Biochemist: The target is the RRM domain of human methenyltetrahydrofolate synthase domain-containing protein: ADVYVGNLPGDARVSDLKRALRELGSVPLRLTWQGPRRRAFLHYPDSAAAQQAVSCLQGLRLGTDTLRVALARQ

The starting antibody Fv is: VH: QVQLVQSGAEVKKPGSSVKVSCKASGYTFTDYLMNWVRQAPGQGLEYLGIILPKYDLTNYNEKFKGRVTITADKSTSTAYMELSSLRSEDTAVYYCARFPLPRGPNPGEKVVWGQGTMVTVSS VL: DVVMTQSPLSLPVTLGQPASISCRSSQSLLDTNGNTFLYWFQQRPGQSPRRLIYQVSNRDSGVPDRFSGSGSGTDFTLKISRVEAEDVGVYYCMQVFTLRYTFGQGTKLEIK

Structure prediction before any mutation:
């Protein structure tokens, strides 16, 4: 199941998001980075893990931008 | 050995802003969450927000509706909390606290608190 | 946001007797890895808070074993097996399941 992360800062780096996810305990199986579109997709093993990730990451900011975090359609 | 030393007490007028500093020593500043918590006189503890300084990663209590800004200066190991549009009900002691990452490798590592900063908002 | 509700809010106890404080969360604090993200703090008069318990039942270093935590999901309990004079203060539960951490209202423990 996939989690959408939008509104990434224009200068955000995938390595920063990966490290933050690791330190927050929300490491996905795979991360698809779409920097030019200011978004990423986090792939989790099942919908329970994806739902937990949405709950844990909601409202998170990188710099001044509040990330948009939601379940992606599966 | 781990210490958090906060800036001194402040008296502010309604509508102004306050910025409280929290200087950390005795540990690797960028590896831990820095939390801000307040306590109005005779009241309970209220969470304001967190920063993980390594990534400038923050999260805030929605109650404050964007009035709180938490920042960190990695070169001086100092965290800051700024509260804008002050009201009399913002009168409180403001604490910084170093928390381990709850889902990190050492969740039992000691939580360390600053000494508190009294902010009084009066006309 | 996750609402944390404590009871009782005031707890007078005779020295040497047990004390029990309840905490309820508005949603489960159990994650998919089986860990439950509930802390207990003690604040003695005039002092900064101190964490006693992390993840429901694990005592922080230096916390006496007369303090114990239990519970699951949404219902949690802090127990003091034999209250001592130094235990006077306010006790808070706190959820750290979400990044928008929240505290219970506090339970003031007093010696009667």
């Amino acid at each position: 199941a996939d989690v959408y992360v939008g509104n990434l800062p224009g200068d955000a780096r995938v390595s920063d998001l990966k490290r933050a996810l690791r330190e927050l305990g929300s490491v996905p199986l795979r991360l698809t980075w779409q920097g030019p579109r200011r978004r990423a997709f986090l792939h989790y093993p099942d919908s329970a893990a994806a739902q937990q990730a949405v709950s844990c990451l909601q409202g998170l900011r990188l710099g001044t931008d509040t990330l948009r975090v939601a379940l992606a359609r599966q | 050995q781990v210490q958090l030393v906060q800036s001194g007490a402040e008296v502010k007028k309604p509508g102004s802003s306050v910025k409280v500093s929290c200087k950390a020593s005795g540990y690797t500043f960028t590896d831990y969450l820095m939390n801000w918590v307040r306590q109005a006189p005779g009241q309970g503890l209220e969470y304001l927000g967190i920063i993980l300084p390594k990534y400038d990663l923050t999260n805030y209590n929605e109650k404050f509706k964007g009035r709180v800004t938490i920042t960190a200066d990695k070169s001086t190991s100092t965290a800051y909390m700024e509260l804008s549009s002050l009201r009399s009900e913002d009168t409180a002691v403001y604490y910084c606290a170093r928390f381990p990452l709850p889902r990190g490798p050492n969740p039992g590592e000691k939580v360390v608190w600053g000494q508190g900063t009294m902010v009084t908002v009066s006309s | 946001d996750v609402v944390m509700t404590q009871s009782p809010l005031s707890l007078p106890v005779t020295l040497g007797q047990p004390a029990s404080i309840s905490c309820r969360s508005s949603q489960s604090l159990l994650d998919t890895n089986g860990n439950t993200f509930l802390y207990w703090f003690q604040q003695r008069p005039g002092q900064s808070p101190r964490r006693l318990i992390y993840q429901v039942s694990n005592r922080d270093s230096g916390v006496p074993d007369r303090f114990s935590g239990s519970g699951s999901g949404t219902d949690f309990t802090l127990k003091i097996s034999r209250v001592e004079a130094e235990d006077v203060g306010v006790y808070y539960c706190m959820q750290v399941f979400t990044l928008r951490y929240t505290f219970g209202q506090g339970t003031k423990l007093e010696i009667k």

How does it sit?

Structural biologist: I'll number each chain sequentially, with H: for heavy, L: for light and no prefix for the target. CDR-H2 pairs backbone to backbone with Arg61 and Gly63 in a target loop, while H:Leu57 rests against Leu24, Leu60 and Leu62. H:Lys54 and H:Tyr55 hold Glu23 on one helix, and CDR-L1 meets Gln52 on another. Both the structures and the shifts in binding come from a computational model, not from measurements.

Biochemist: The first trial puts serine in place of H:Asp31, proline in place of H:Leu101 and aspartate in place of L:Asn33. Is complex formation favoured or disfavoured?

Structural biologist: Only the leucine has a steady contact beforehand, with Glu23. Formation is predicted to be disfavoured, so the starting design stays. No reliable pose emerges; proline may distort CDR-H3, but the three changes can't be separated.

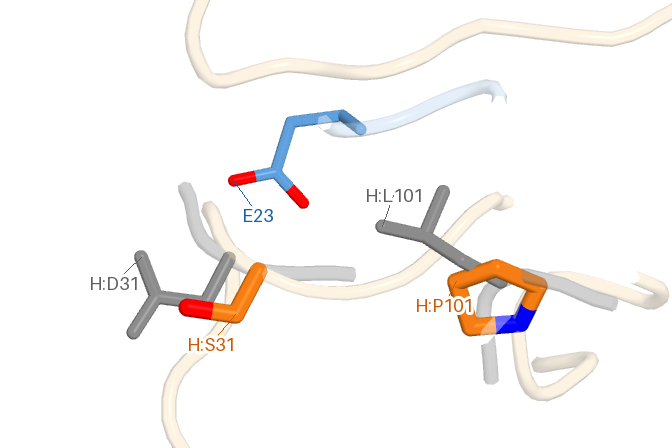
Proline in place of H:Leu101 and serine in place of H:Asp31, with Glu23; old side chains are gray, new ones orange and target residues blue. In every panel, a dashed line is a polar contact in that particular model; some don't hold up in repeat predictions, and the text doesn't count them.

Biochemist: Suppose I skip glutamine in place of H:Asn59 with tyrosine in place of L:Phe97. Would I miss a better binder?

Structural biologist: The asparagine hydrogen-bonds to Gln58's backbone; the phenylalanine grazes Gln52, Ser55 and Cys56. Yes, predicted binding improves, and both changes carry forward. Glutamine keeps the bond and adds packing against Gly59 and Leu60. Tyrosine still only grazes, and L:Asp31 eases off Gln52, so glutamine's reach is a plausible, though unisolated, explanation.

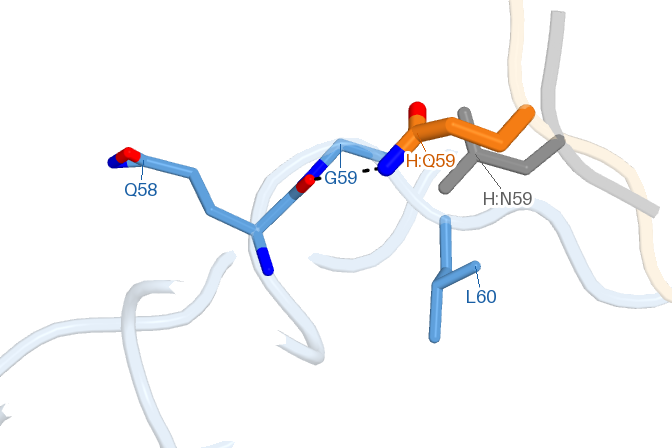
Glutamine in place of H:Asn59, with Gln58, Gly59 and Leu60.

Biochemist: Would proline in place of H:Leu101, with valine in place of L:Leu30, help or hurt?

Structural biologist: H:Leu101 lies against Glu23; L:Leu30 has no lasting contact. They hurt predicted binding badly. Proline only skims Glu23 and valine engages nothing, while H:Tyr55 releases Glu23 and L:Thr32 loses a hydrogen bond to Gln52. The disturbance apparently spreads beyond the changed residues.

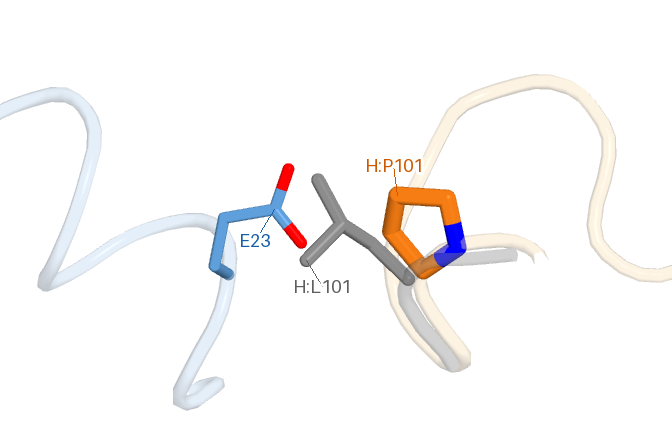
Proline in place of H:Leu101, with Glu23, the old binder overlaid on the new pose.

Biochemist: Would tryptophan in place of L:Tyr97 be a step backward?

Structural biologist: The tyrosine just brushes Gln52, Ser55 and Cys56. No, it's a predicted step forward, giving the best design so far. Tryptophan packs against all three, probably because its larger ring system spans the gap to that helix.

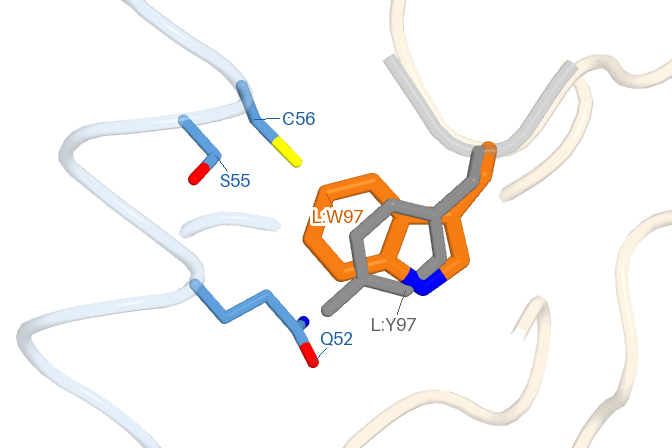
Tryptophan in place of L:Tyr97, with Gln52, Ser55 and Cys56.

Biochemist: Does tyrosine in place of both H:Gly104 and L:Trp97 favour or disfavour the complex?

Structural biologist: The glycine has no regular partner; the tryptophan has that helix packing. The model disfavours the pair. H:Tyr104 reaches Arg22, but L:Tyr97 merely brushes the helix. Given the previous trial, losing tryptophan is the likely cost.

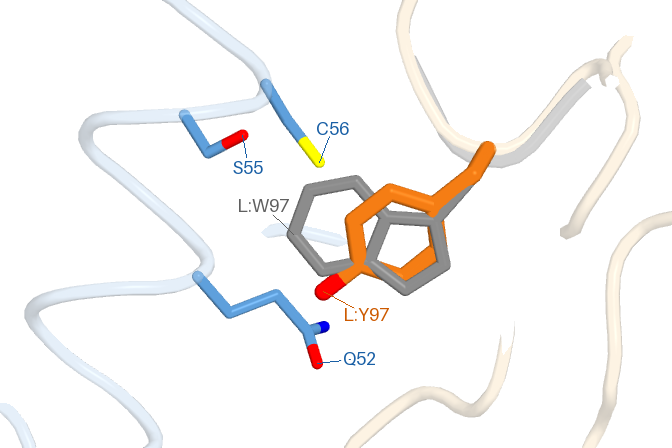
Tyrosine in place of L:Trp97, with Gln52, Ser55 and Cys56.

Biochemist: If I drop valine in place of L:Asp31 with tyrosine in place of L:Trp97, am I missing a better binder?

Structural biologist: The aspartate grazes Gln52, which the tryptophan packs against. No, drop it; computed binding falls sharply. Valine meets Gln52, but tyrosine makes little contact, L:Thr32 loses Ala48 and its backbone bond to Gln52, and H:Tyr55 loses its bond to Glu23. One gain seemingly can't repay those losses.

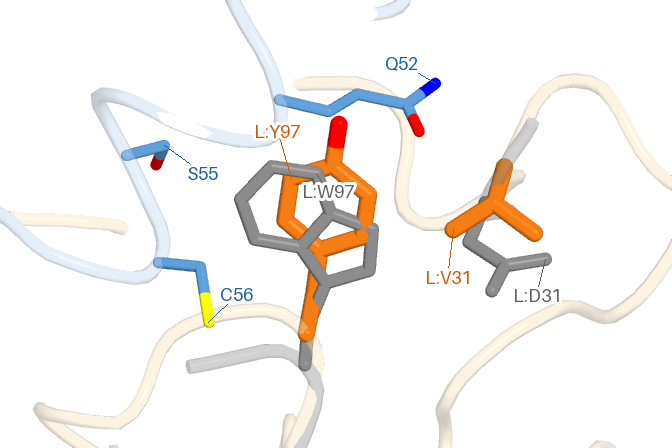
Tyrosine in place of L:Trp97 and valine in place of L:Asp31, with Gln52, Ser55 and Cys56.

Biochemist: Take isoleucine in place of H:Thr58, asparagine in place of H:Gln59 and phenylalanine in place of L:Trp97. Help or hurt?

Structural biologist: The threonine pairs with Arg61's backbone, the glutamine spans Gln58 to Leu60, and the tryptophan covers the Gln52 helix. They're predicted to hurt greatly. There's no dependable pose to interpret, though undoing two earlier changes probably contributes.

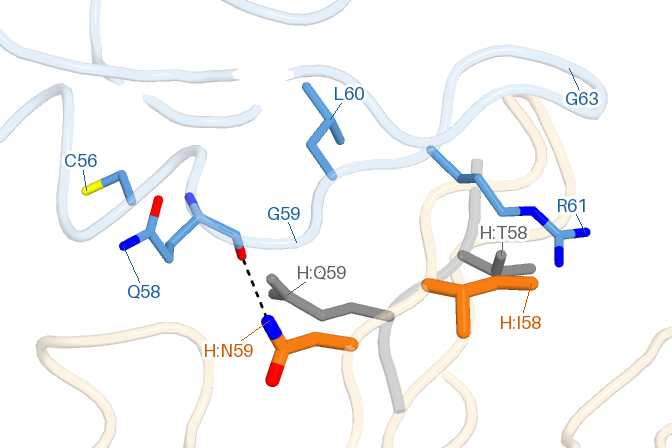
Asparagine in place of H:Gln59 and isoleucine in place of H:Thr58, with Gln58 through Arg61.

Biochemist: Is tryptophan in place of L:Thr98 a step backward?

Structural biologist: The threonine lightly touches Ser55 and Cys56. Yes, modelled binding worsens greatly. This tryptophan only skims Gln52 and Ser55, while CDR-H2 loses packing on Glu23, Gly59 and Gly63. Its bulk may nudge the binder out of position.

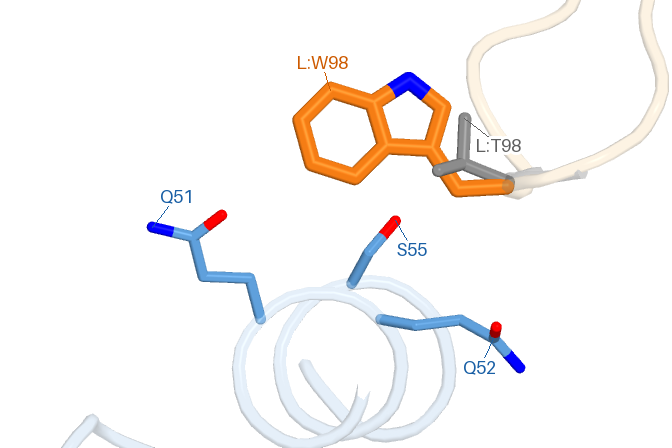
Tryptophan in place of L:Thr98, with Gln51, Gln52 and Ser55, the old binder overlaid on the new pose.

Biochemist: Is the complex favoured or disfavoured by aspartate in place of H:Leu57 and serine in place of L:Asp31?

Structural biologist: The leucine nestles against Leu60 and Leu62; L:Asp31 grazes Gln52. It's strongly disfavoured in the prediction, with no trustworthy pose. Burying a charge among leucines is the likely problem, although serine's share is unknown.

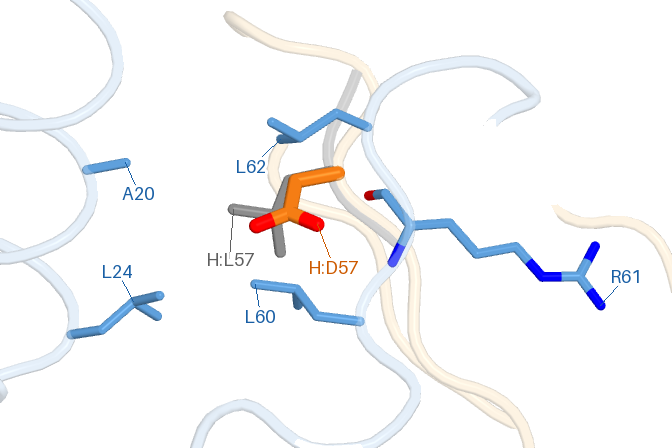
Aspartate in place of H:Leu57, with Leu24, Leu60 and Leu62, the variant overlaid on the earlier pose.

Biochemist: Would I overlook a better binder by dropping asparagine in place of H:Gln59 on its own?

Structural biologist: The glutamine bonds to Gln58's backbone and lies along Gly59 and Leu60. No, expected binding declines steeply. Asparagine retains the bond and Leu60 but misses Gly59, and H:Leu57 loses Leu62. This isolates glutamine's value: its extra methylene seems to help seat the loop.

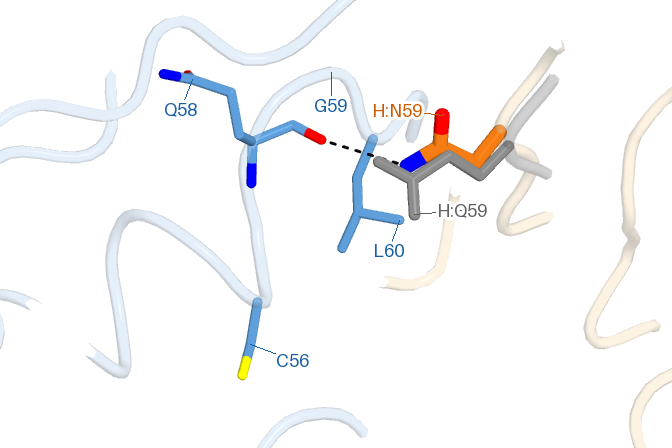
Asparagine in place of H:Gln59, with Cys56, Gln58, Gly59 and Leu60.

Biochemist: Would methionine in place of L:Leu99 help or hurt?

Structural biologist: By now the leucine only just reaches Leu24 and Leu60. The change hurts predicted binding. Methionine actually packs against both, so the contacts don't explain the result.

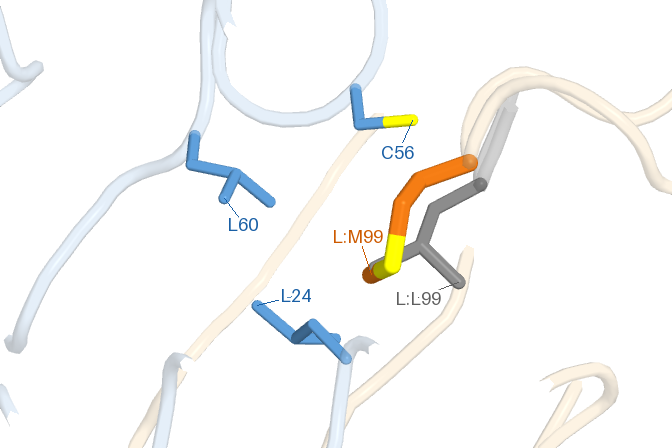
Methionine in place of L:Leu99, with Leu24, Cys56 and Leu60.

Biochemist: Would asparagine in place of H:Gln59, with lysine in place of L:Asn58, set us back?

Structural biologist: The glutamine holds Gln58 through Leu60; L:Asn58 has no steady contact. Yes, a long way, by prediction. Gly59 packing disappears again and lysine finds no partner, so the shorter H:Asn59 probably accounts for it.

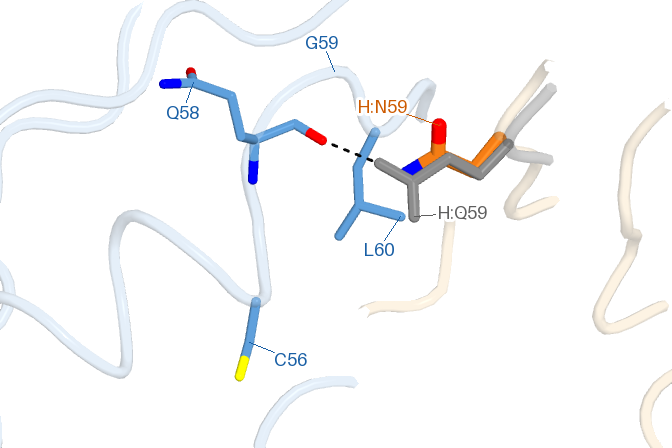
Asparagine in place of H:Gln59, with Gln58, Gly59 and Leu60.

Biochemist: Does phenylalanine in place of H:Arg103 favour or disfavour association?

Structural biologist: The arginine leans on Leu24 and Gly25. Computed association is heavily disfavoured, and the pose is uncertain. Perhaps this helix end suits a flexible, charged side chain better than a rigid ring.

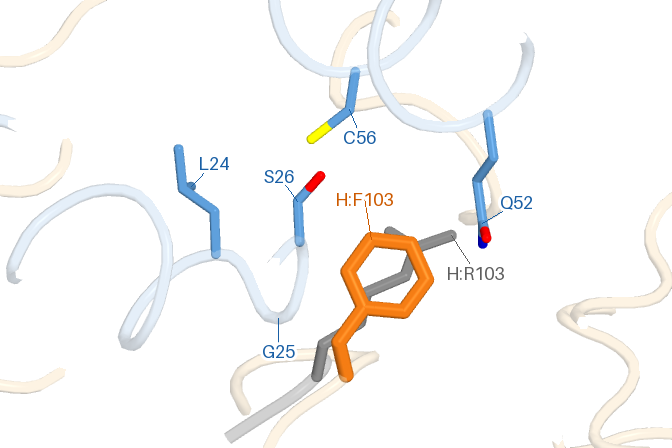
Phenylalanine in place of H:Arg103, with Leu24, Gly25 and Ser26.

Biochemist: Say I leave out asparagine in place of H:Leu101. Do I lose a better binder?

Structural biologist: The leucine packs against Glu23. No, predicted binding declines. Asparagine bonds to Glu23's backbone and H:Leu52 gains packing there, but the H:Lys54 salt bridge and H:Tyr55 hydrogen bond to Glu23 both go. That looks like a poor trade.

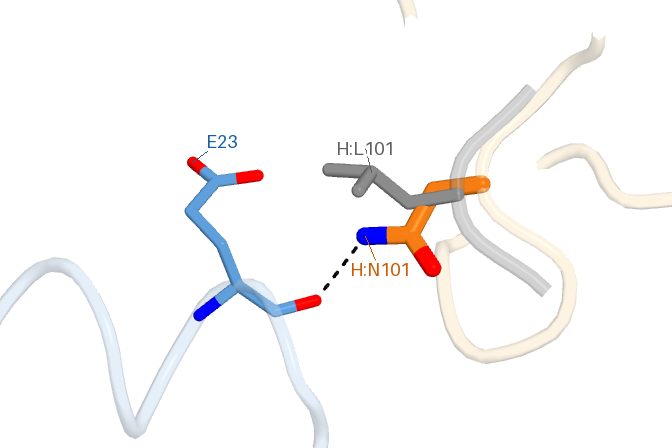
Asparagine in place of H:Leu101, with Glu23.

Biochemist: Does glycine in place of H:Leu52 help or hurt?

Structural biologist: The leucine hardly contacts Glu23. The change hurts modelled binding severely. Glycine engages nothing, and H:Asp56 loses packing on Gly63, though H:Lys54 gains Arg19. The leucine may support the shape of CDR-H2, which glycine would loosen.

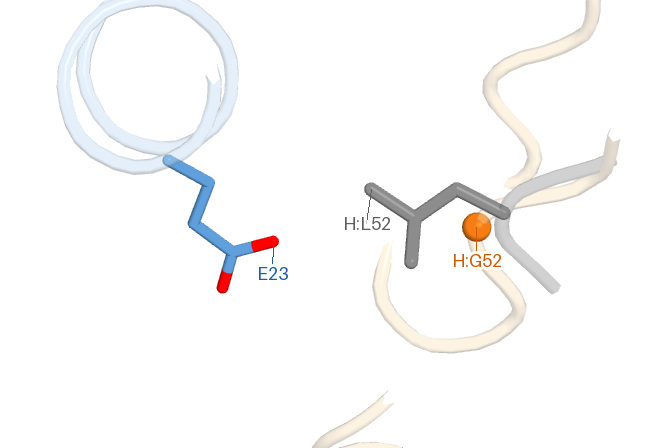
Glycine in place of H:Leu52, with Glu23.

Biochemist: Are asparagine in place of L:Asp31 and isoleucine in place of L:Thr32 a step backward?

Structural biologist: The aspartate grazes Gln52; the threonine rests on Ala48 and Gln52, bonding to the latter through its backbone. Yes, a large predicted one. Asparagine gains a hydrogen bond to Gln52, while isoleucine keeps the backbone bond but packs against Ala49 instead. Possibly the small, polar threonine fits this helix better.

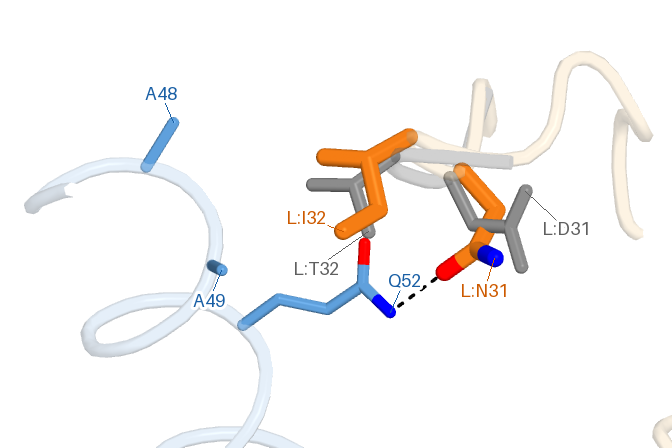
Isoleucine in place of L:Thr32 and asparagine in place of L:Asp31, with Ala48, Ala49 and Gln52.

Biochemist: Consider tyrosine in place of H:Gly104, with lysine in place of both H:Pro105 and L:Asn35. Is binding favoured or disfavoured?

Structural biologist: None of the old residues has a steady contact. Binding is predicted to be favoured, so all three changes join the best design so far. Tyrosine packs against Arg22 and Glu23, while H:Gln59 stops packing on Gly59 but bonds to its backbone. The ring plausibly extends the interface; the lysines have no steady contacts, yet might contribute through charge or loop shape.

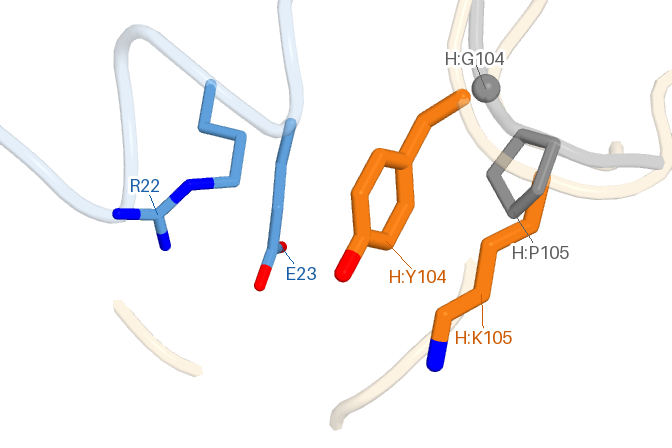
Tyrosine in place of H:Gly104 and lysine in place of H:Pro105, with Arg22 and Glu23.

Biochemist: Would I miss a better binder by skipping asparagine in place of both H:Leu57 and H:Gln59, with arginine in place of H:Thr58?

Structural biologist: Those three grip Gln58 through Leu62 by packing and backbone bonds. No, predicted binding drops sharply. The pose shifts: H:Asn57 bonds to Cys56's backbone and touches Leu60, H:Asn59 bonds to Ser55, and arginine only brushes Gln58. H:Tyr55 leaves Arg19 for Leu60 through Leu62, and H:Asp56 loses Gly63. CDR-H2 appears to slip out of register.

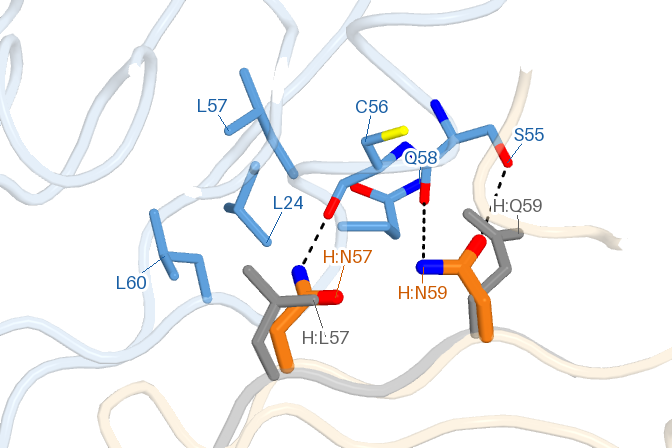
Asparagine in place of H:Leu57 and H:Gln59, with Ser55, Cys56, Gln58 and Leu60, the old binder overlaid on the new pose.

Biochemist: Which design is best overall?

Structural biologist: The one carrying H:Gln59, H:Tyr104, H:Lys105, L:Lys35 and L:Trp97. It is predicted to bind far better than the start, with a confidently modelled interface.

Its sequence is: VH: QVQLVQSGAEVKKPGSSVKVSCKASGYTFTDYLMNWVRQAPGQGLEYLGIILPKYDLTQYNEKFKGRVTITADKSTSTAYMELSSLRSEDTAVYYCARFPLPRYKNPGEKVVWGQGTMVTVSS VL: DVVMTQSPLSLPVTLGQPASISCRSSQSLLDTNGKTFLYWFQQRPGQSPRRLIYQVSNRDSGVPDRFSGSGSGTDFTLKISRVEAEDVGVYYCMQVWTLRYTFGQGTKLEIK

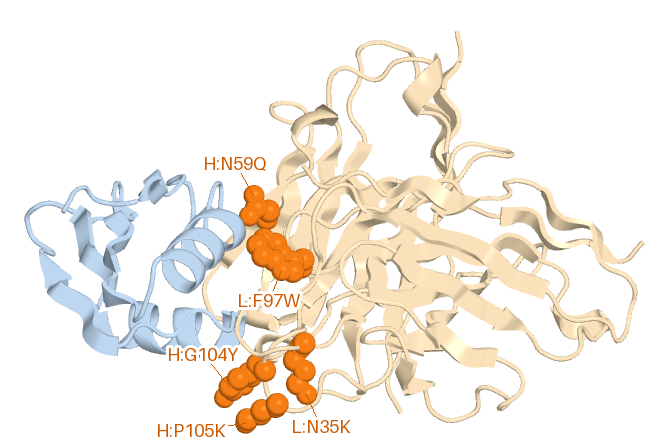
The final complex, with the target pale blue, the binder pale orange and side chains differing from the start as orange spheres.

Biochemist: So what does this target want from a binder?

Structural biologist: The predictions favour a CDR-H2 matched to the Gln58 to Gly63 loop: backbone bonds from H:Asp56 and H:Thr58, hydrophobic H:Leu57 against the leucines, and the longer amide of H:Gln59. Around Glu23, they favour positive H:Lys54 and hydrogen-bonding H:Tyr55, with H:Arg103 at the helix end and aromatic H:Tyr104, whose gain appears only alongside the two new lysines. The other helix suits the broad ring of L:Trp97 and small, polar L:Thr32, while L:Arg100 bonds to the backbones of Ser55 and Gln58.

They argue against shortening H:Gln59, shrinking L:Trp97, removing the H:Leu52 side chain, or putting tryptophan in place of L:Thr98 or phenylalanine in place of H:Arg103. Every variant replacing H:Leu57 or H:Leu101 also fares worse. And as L:Met99 shows, added contact alone needn't improve predicted binding.